# Binding the N-terminal strand of RimI

A leucine in the first strand of RimI, a ribosomal protein S18 acetylase from Propionibacteriales, offers a binder both a backbone to pair with and a hydrophobic side chain to cover. All structures and outcomes described here are computed, and none is an experimental measurement.

Target sequence: MLLRPLLVSDADELAELQRVAFAEEARRFGDPSLPALTQTVAELAREIRASAGIVAIAGTELAGVVRTRETAGTLYVTRLVVAPAHQQRGIGTALMRAAEQQTAAVRACLFVRPRNEAVLAFYRRLGYAPADGATVDADQELVGLTKELCPPHRVGEQSSAYADS

Starting minibinder, 76 residues: MKKYFVVIKFESKELAERYKVPLGNVIKLGPYDLKDPKGKKAFEKEYEKLNKKYGDDVIIIAIPSEKAEDYVKENQ

Folding the sequences together gives this model.
């Protein structure tokens, strides 16, 4: 298995991957207008130019992607997709670990449907948990999860004043 | 011009020893310019060779040059 940067040249294959991988979620949660299902290749290419990502290649096939944005010391995981044919092989874990290891950010953040218990369990196994001040947006039905990424060289200094109060 | 090293990470130190890898369970190759067509082609040829040689015993990762040394140290 190869992990490499997401490139604009992946846009066509990525659009198909996202469409296939999110079709089941759309069925389960009744949301046929999910952006991953309705996004054009041109829109996706524009997003790839404006963001970062890592792809997983199995043989010659695009098997998965993690898409990210960084701001203010936080890595936002905006999308994690594994092709149905390649699931149950640790590809999602490998993509998340690679994104976490390659960032300069000191924390990661992502949002999931609280009703999607399997996805919640997946991120919890990777060390993600609800953060202080992160709330479920009742209108969007999402929960924010966070993880501290750096070894605790001095991350606690930025947060320790809160812990002592 | 962003360049990438290819890092080969073995699933265990025991697997790396079976392939006679001397410095823990990682190998570093490159760098490659993945946005240049010639660099991407060279990288793809190297990937094909590594995949044939090691198969599922390894994960092959293209890591930004500025992160490659830290990655190797953390995985030795």
């Amino acid at each position: 298995m190869l992990l490499r940067p997401l490139l604009v040249s992946d846009a066509d294959e990525l659009a198909e991957l996202q469409r296939v991988a999110f079709a089941e979620e759309a069925r389960r949660f009744g949301d046929p207008s999910l952006p991953a299902l309705t996004q054009t290749v041109a829109e996706l290419a524009r997003e790839i130019r404006a963001s970062a990502g890592i792809v997983a290649i199995a043989g010659t096939e695009l098997a998965g992607v993690v898409r990210t944005r960084e701001t203010a010391g936080t890595l936002y995981v905006t999308r994690l997709v594994v092709a149905p044919a390649h699931q149950q092989r640790g590809i999602g874990t490998a993509l998340m670990r690679a994104a976490e290891q390659q960032t300069a950010a000191v924390r990661a953040c992502l949002f999931v449907r609280p009703r999607n218990e399997a996805v919640l369990a997946f991120y919890r196994r990777l060390g993600y948990a609800p953060a202080d001040g992160a709330t479920v947006d009742a209108d969007q039905e999402l929960v924010g999860l966070t993880k501290e990424l750096c070894p605790p060289h001095r991350v606690g200094e930025q947060s320790s004043a809160y812990a002592d109060s | 011009m962003k360049k990438y090293f290819v890092v080969i990470k073995f699933e265990s130190k025991e697997l790396a020893e079976r392939y006679k890898v001397p410095l823990g369970n990682v190998i570093k190759l490159g760098p490659y310019d993945l946005k240049d067509p010639k660099g991407k082609k060279a990288f793809e040829k190297e990937y094909e060779k590594l995949n044939k040689k090691y198969g599922d015993d390894v994960i092959i990762i293209a890591i930004p040059s500025e992160k490659a040394e830290d990655y190797v140290k953390e995985n030795q």

The binder's third strand pairs with target Met1 and Leu3. Its second helix lies against target Leu2, Arg4 and Leu7, and its third helix meets target Gln101 to Thr103. Below, target residues are labelled as such, and all others belong to the binder. Each variant is made from the current lead and compared with it.

## Y4S+K40E+A62E+K67R

Tyr4 rests on target Pro5, Lys40 reaches target Leu7 and Ser9, Ala62 pairs with target Leu3, and Lys67 meets target Gln102 and Thr103. The variant scores far below the starting design. The binder moves, Ser4 and Glu40 disengage, and Arg67 only grazes the target. Glu62 keeps the pairing, but a new salt bridge from Asp56 to target Arg89 apparently cannot offset the lost packing.

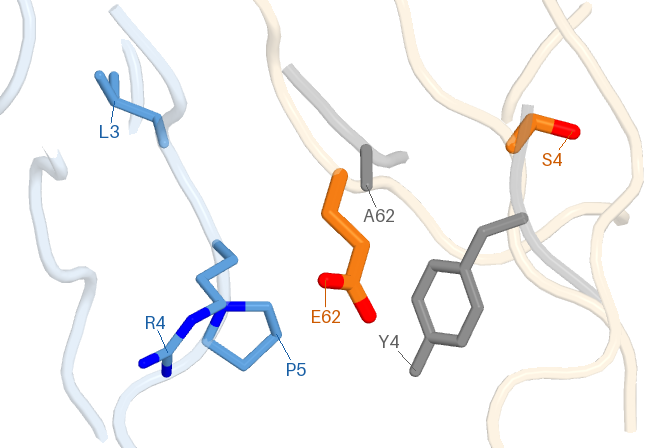
A62E and Y4S near target Leu3, Arg4 and Pro5, with old side chains gray, new ones orange and target residues blue. Throughout, dashed lines are the polar contacts of just the one model drawn; the description keeps to bonds found in a majority of the models.

## Y4F+F43Y+I60L+A62V

Tyr4 covers target Pro5, Phe43 lies against target Leu2 and Arg4, and Ile60 and Ala62 hydrogen-bond to the target strand. Conservative as the substitutions look, computed binding drops sharply. No reliable complex is predicted, so there are no contacts to identify the cause.

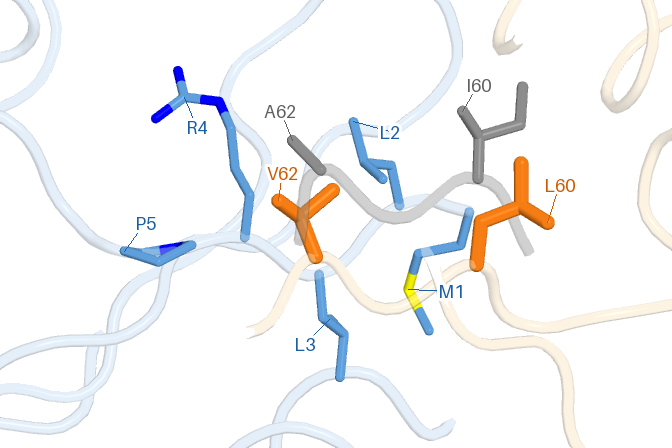
A62V and I60L beside target Met1 through Pro5.

## Y4W+I59L+I61L+I63S

Tyr4 touches target Pro5, Ile59 and Ile61 flank target Leu3, and Ile63 brushes target Gln102. This combination scores below the lead. Trp4 and Leu61 keep their partners, while Leu59 lets go of target Met1 as the binder repositions. The reshaped strand surface may fit less closely.

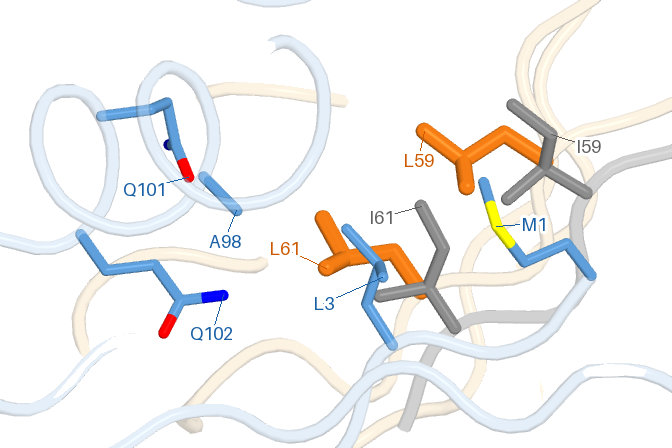
I61L and I59L with target Met1, Leu3 and Gln102.

## L34V+I60L

Leu34, in a loop, leans on target Pro5, and Ile60 sits against target Leu2 within the paired strand. Computed binding goes down. Leu60 preserves the backbone bonds, but Val34 falls away and the displaced binder loses packing at target Arg4 and Gln102. Valine may be too short, although I60L could share the responsibility.

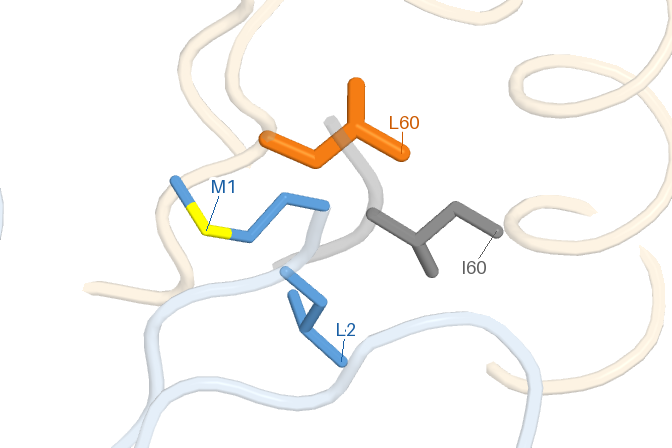
I60L next to target Met1 and Leu2.

## L34P+F43Y+I59L+K67M

Leu34 contacts target Pro5, Phe43 target Leu2 and Arg4, Ile59 target Met1 and Leu3, and Lys67 target Gln102 and Thr103. The result is far below the lead, with no dependable placement. Proline could distort the loop, and Tyr43 adds a hydroxyl that may be hard to accommodate, but neither effect is isolated.

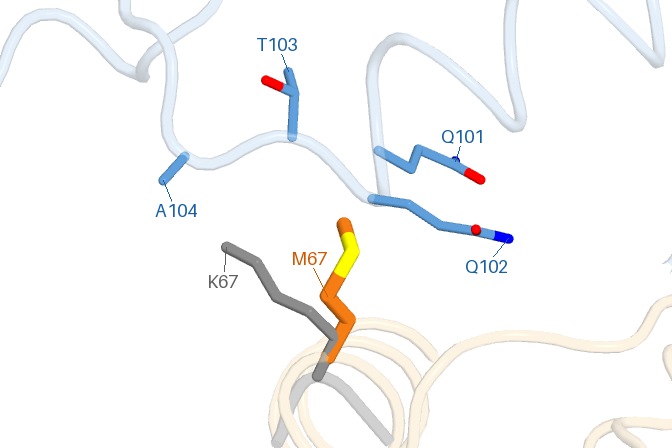
K67M superposed near target Gln101 through Ala104.

## K67F+D70E

In the third helix, Lys67 lies along target Gln102 and hydrogen-bonds to the backbone of target Thr103, while Asp70 has no lasting partner. Computed binding goes up, and both substitutions enter the new lead. Phe67 gives up the hydrogen bond and lays its ring against both target residues. Since Glu70 remains unengaged here, broader packing by the ring is the likelier explanation.

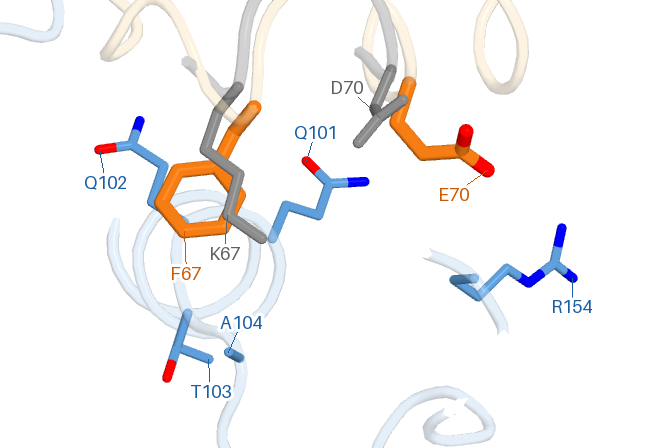
K67F and D70E with target Gln101 through Ala104 and Arg154.

## V6L+I59L+I63V+Y71F

Val6 stands clear of the target, Ile59 covers target Met1 and Leu3, Ile63 skims target Gln102, and Tyr71 rests on target Gln101. The variant scores above the lead and replaces it, carrying all four substitutions forward. Leu59, Val63 and Phe71 retain those contacts, Leu6 edges up to target Leu2, and the Ala62 backbone gains a hydrogen bond to target Gln102. The strand may be better seated, though no single substitution can be credited.

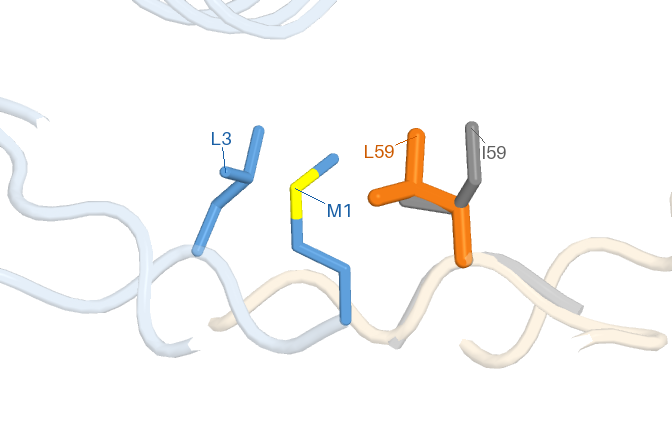
I59L beside target Met1 and Leu3.

## L34F+Y47W+A62I+E74D

Leu34 meets target Pro5, Tyr47 target Leu2 and Gly59, and Ala62 target Leu3, Arg4 and Gln102. Glu74 just reaches target Gln101. Computed binding falls steeply, leaving no trustworthy arrangement. Enlarging three interface side chains together plausibly crowds the paired strands.

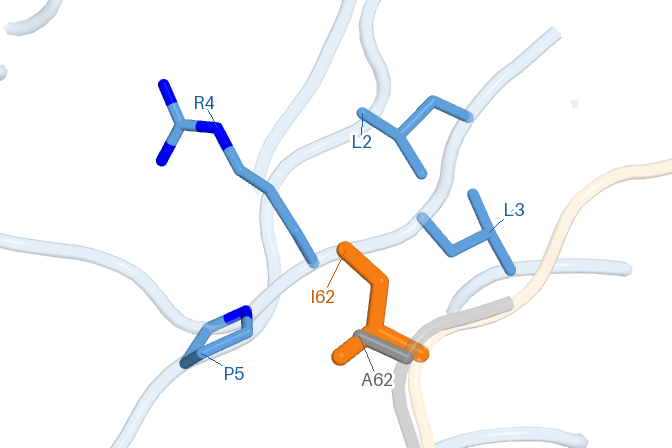
A62I overlaid beside target Leu2 through Pro5.

## E44D+I61V

Glu44, in the second helix, has no persistent target contact, and Ile61 presses against target Leu3. This pair scores above the lead, and both are kept. Val61 still contacts target Leu3, Asp44 stays free, and Lys40 loses its hydrogen bond to target Ser9. Valine suits a strand and may fit more comfortably, but the contacts do not explain the gain.

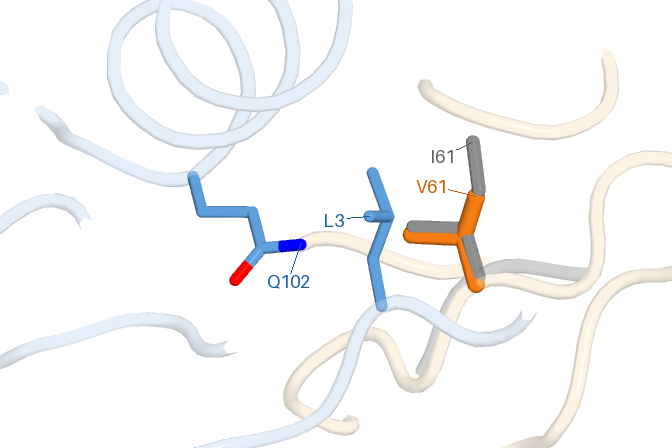
I61V with target Leu3 and Gln102.

## Y47F+N75L

In the current lead, Tyr47 lies against target Leu2 and Ile57 and hydrogen-bonds to the backbone of target Gly59. Asn75 grazes target Gln101. Computed binding goes down by a wide margin. Phe47 keeps only target Leu2, Leu75 is unengaged, and a change in position pulls Phe67 and Glu70 off target Pro152, which they touch in the lead. The tyrosine hydroxyl may help locate the binder, though N75L confounds the comparison.

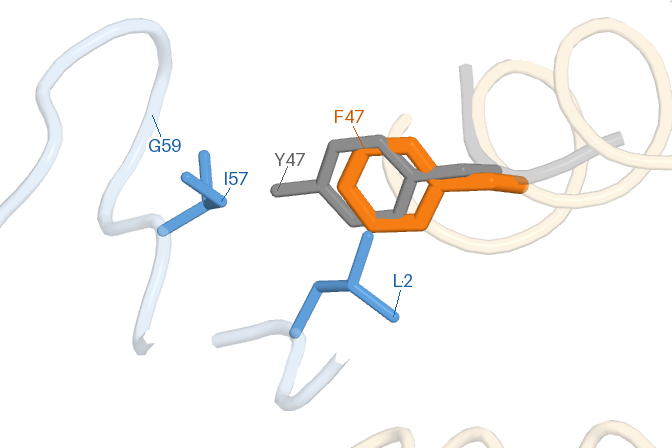
Y47F among target Leu2, Ile57 and Gly59.

## L34A+F67H

Leu34 covers target Pro5, and Phe67 spans target Gln102, Thr103 and Pro152. The variant lands far below the lead. His67 hydrogen-bonds to the backbone of target Gln102 but misses target Pro152. Ala34 loses its contact, as do Lys40 and Phe43. The new polar bond seems a poor exchange for so much packing.

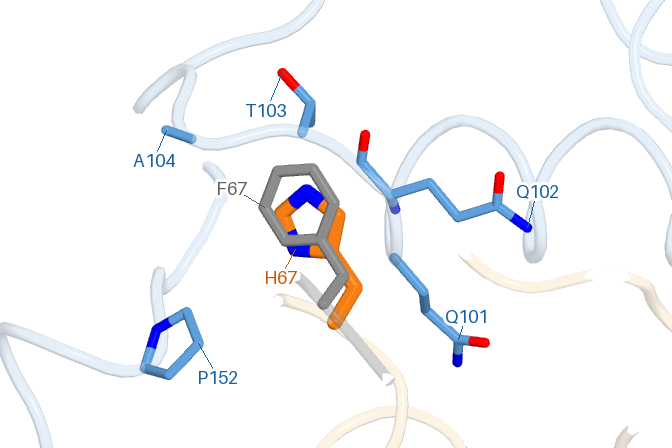
F67H with target Gln102, Thr103 and Pro152.

## K40D+V63P+P64N+F67V

Lys40 lies along target Leu7, Val63 and Pro64 border target Gln102, and Phe67 covers that glutamine and its neighbors. A large drop in computed binding follows, and the binder cannot be placed with confidence. Proline at 63 could disturb the pairing strand, while the shorter Asp40 and Val67 offer less surface.

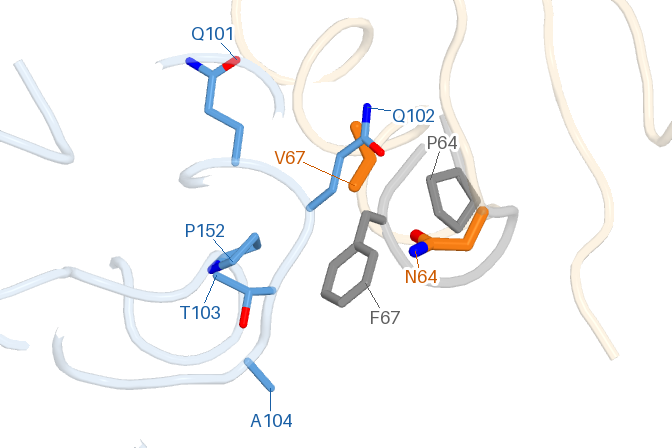
F67V and P64N superposed near target Gln102, Thr103 and Pro152.

## L34F+V61P+V63L+E70R

Leu34 contacts target Pro5, Val61 target Leu3, and Glu70 target Pro152, with Val63 skimming target Gln102. This set scores far below the lead. The binder docks in a different way, with Phe34 brushing target Asp31 and Ser33, Leu63 near target Leu142, and Pro61 and Arg70 unengaged. Proline lacks an amide hydrogen and restricts the backbone, so it probably disrupts the strand.

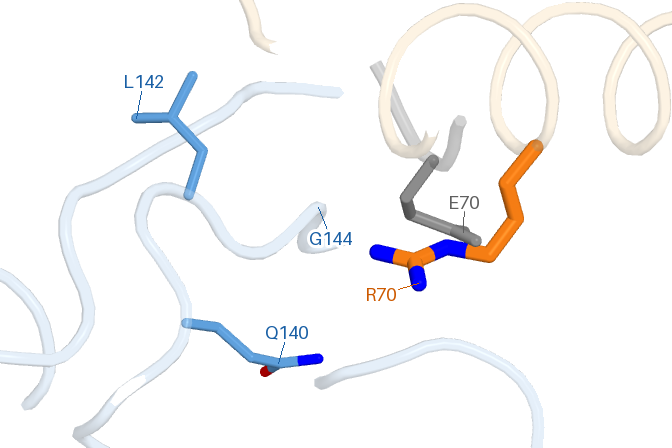
E70R in an overlay with target Gln140, Leu142 and Gly144.

## L6R+V61A

Leu6, in the first strand, lightly touches target Leu2, and Val61 sits against target Leu3. Computed binding is much lower, and no convincing complex emerges. Arginine may bring charge into a hydrophobic region, while alanine offers target Leu3 less cover and is a weaker strand former.

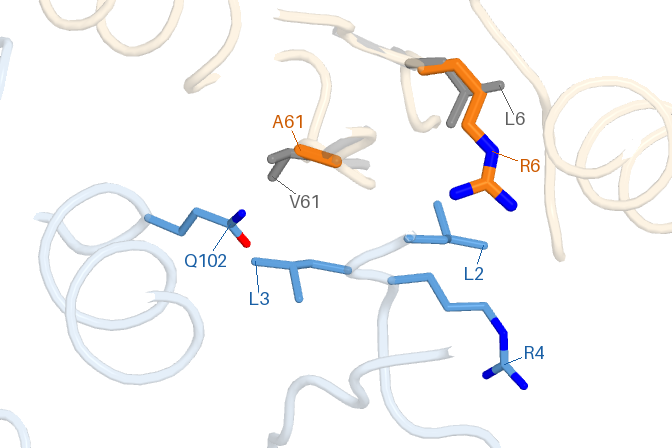
V61A and L6R overlaid near target Leu2, Leu3, Arg4 and Gln102.

## N51Y+I60L+V63L+F71H

Asn51 and Val63 lie at the fringe, by target Gly59 and Gln102 respectively. Ile60 contacts target Leu2, and Phe71 target Gln101. The variant scores below the lead. Tyr51 and Leu63 make fuller contact and Leu60 stays paired, but His71 disengages and the binder moves, breaking the bond from Ala62 to target Gln102. Those losses appear to outweigh the added packing.

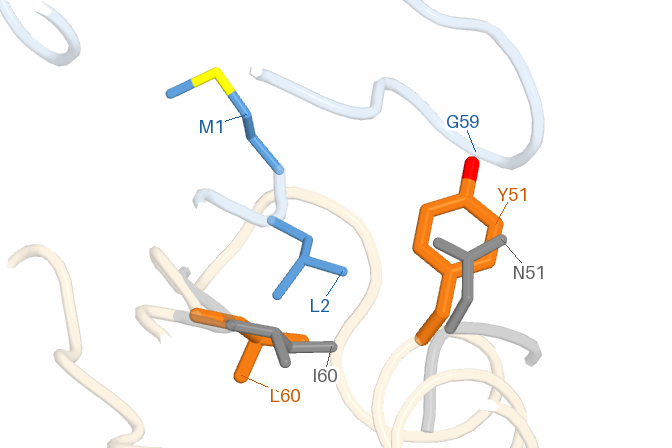
I60L and N51Y with target Met1, Leu2 and Gly59.

## Y4M+L59Y+A62I+F67N

Tyr4 rests on target Pro5, Leu59 and Ala62 line the target strand, and Phe67 lies over the loop at target Gln102. Computed binding goes far down, with no credible docking. Extra bulk on the strand and the loss of rings on either side are both possible causes.

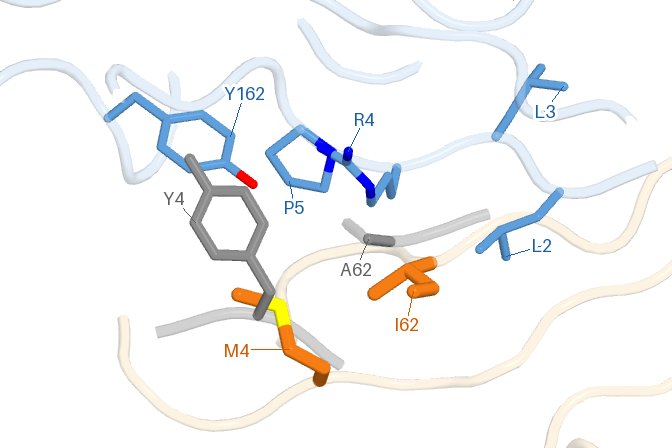
A62I and Y4M near target Leu2 through Pro5 and Tyr162.

## Y47S+I60L+E66K+F67P

Tyr47 spans target Leu2, Ile57 and Gly59, Ile60 pairs with the target strand, Glu66 is free, and Phe67 meets target Gln102, Thr103 and Pro152. The score comes in below the lead's. Ser47 retains only target Leu2, Leu60 stays paired, and neither Lys66 nor Pro67 engages. The binder slides and Glu70 and Phe71 detach, suggesting that proline unsettles the third helix. Why the drop is milder than with Y47F+N75L is unclear.

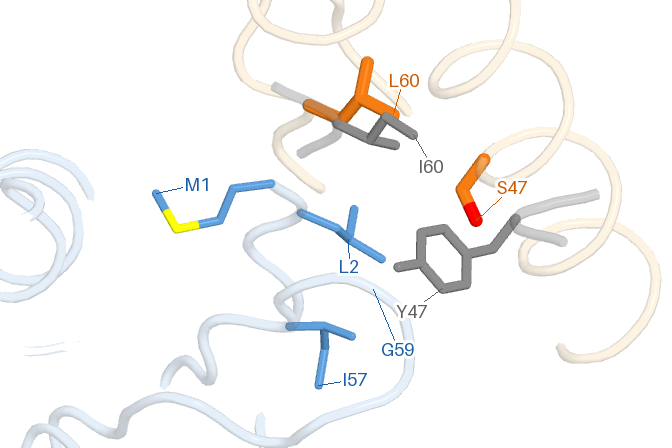
I60L and Y47S with target Met1, Leu2, Ile57 and Gly59.

## The final design and what the site favors

The best design combines V6L+E44D+I59L+I61V+I63V+K67F+D70E+Y71F. It scores far above the start and has a confidently predicted interface.

Final sequence: MKKYFLVIKFESKELAERYKVPLGNVIKLGPYDLKDPKGKKAFDKEYEKLNKKYGDDVLIVAVPSEFAEEFVKENQ

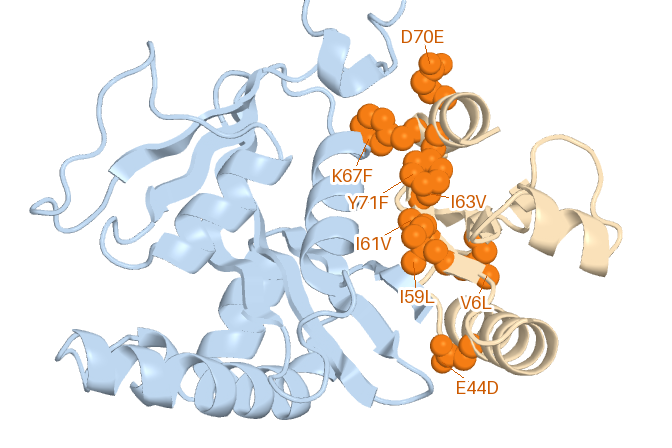
The final complex, with the target pale blue, the binder pale orange and side chains that differ from the start as orange spheres.

The predictions favor an intact strand paired with target Met1 and Leu3 through binder positions 60 and 62. They prefer isoleucine at 60 and a small alanine at 62, with medium aliphatic side chains, Leu59 and Val61, covering target Leu3.

Around that strand, they favor Tyr4 and Leu34 on target Pro5, the long Lys40 side chain along target Leu7, and Phe43 over target Leu2 and Arg4. Tyrosine suits position 47, supplying a ring for target Leu2 and Ile57 and a hydroxyl for the backbone of target Gly59. Although the target's Gln101 to Thr103 stretch is polar, the preferred cover is nonpolar: Pro64, Phe67 and Phe71, with Phe67 and Glu70 also reaching target Pro152.

The models disfavor proline at 61 or 63, larger residues at 62, acidic residues at 40, replacement of Leu34, and small or polar substitutes for the third helix's phenylalanines. Every variant changes several positions at once, so each of these preferences is an inference from combinations.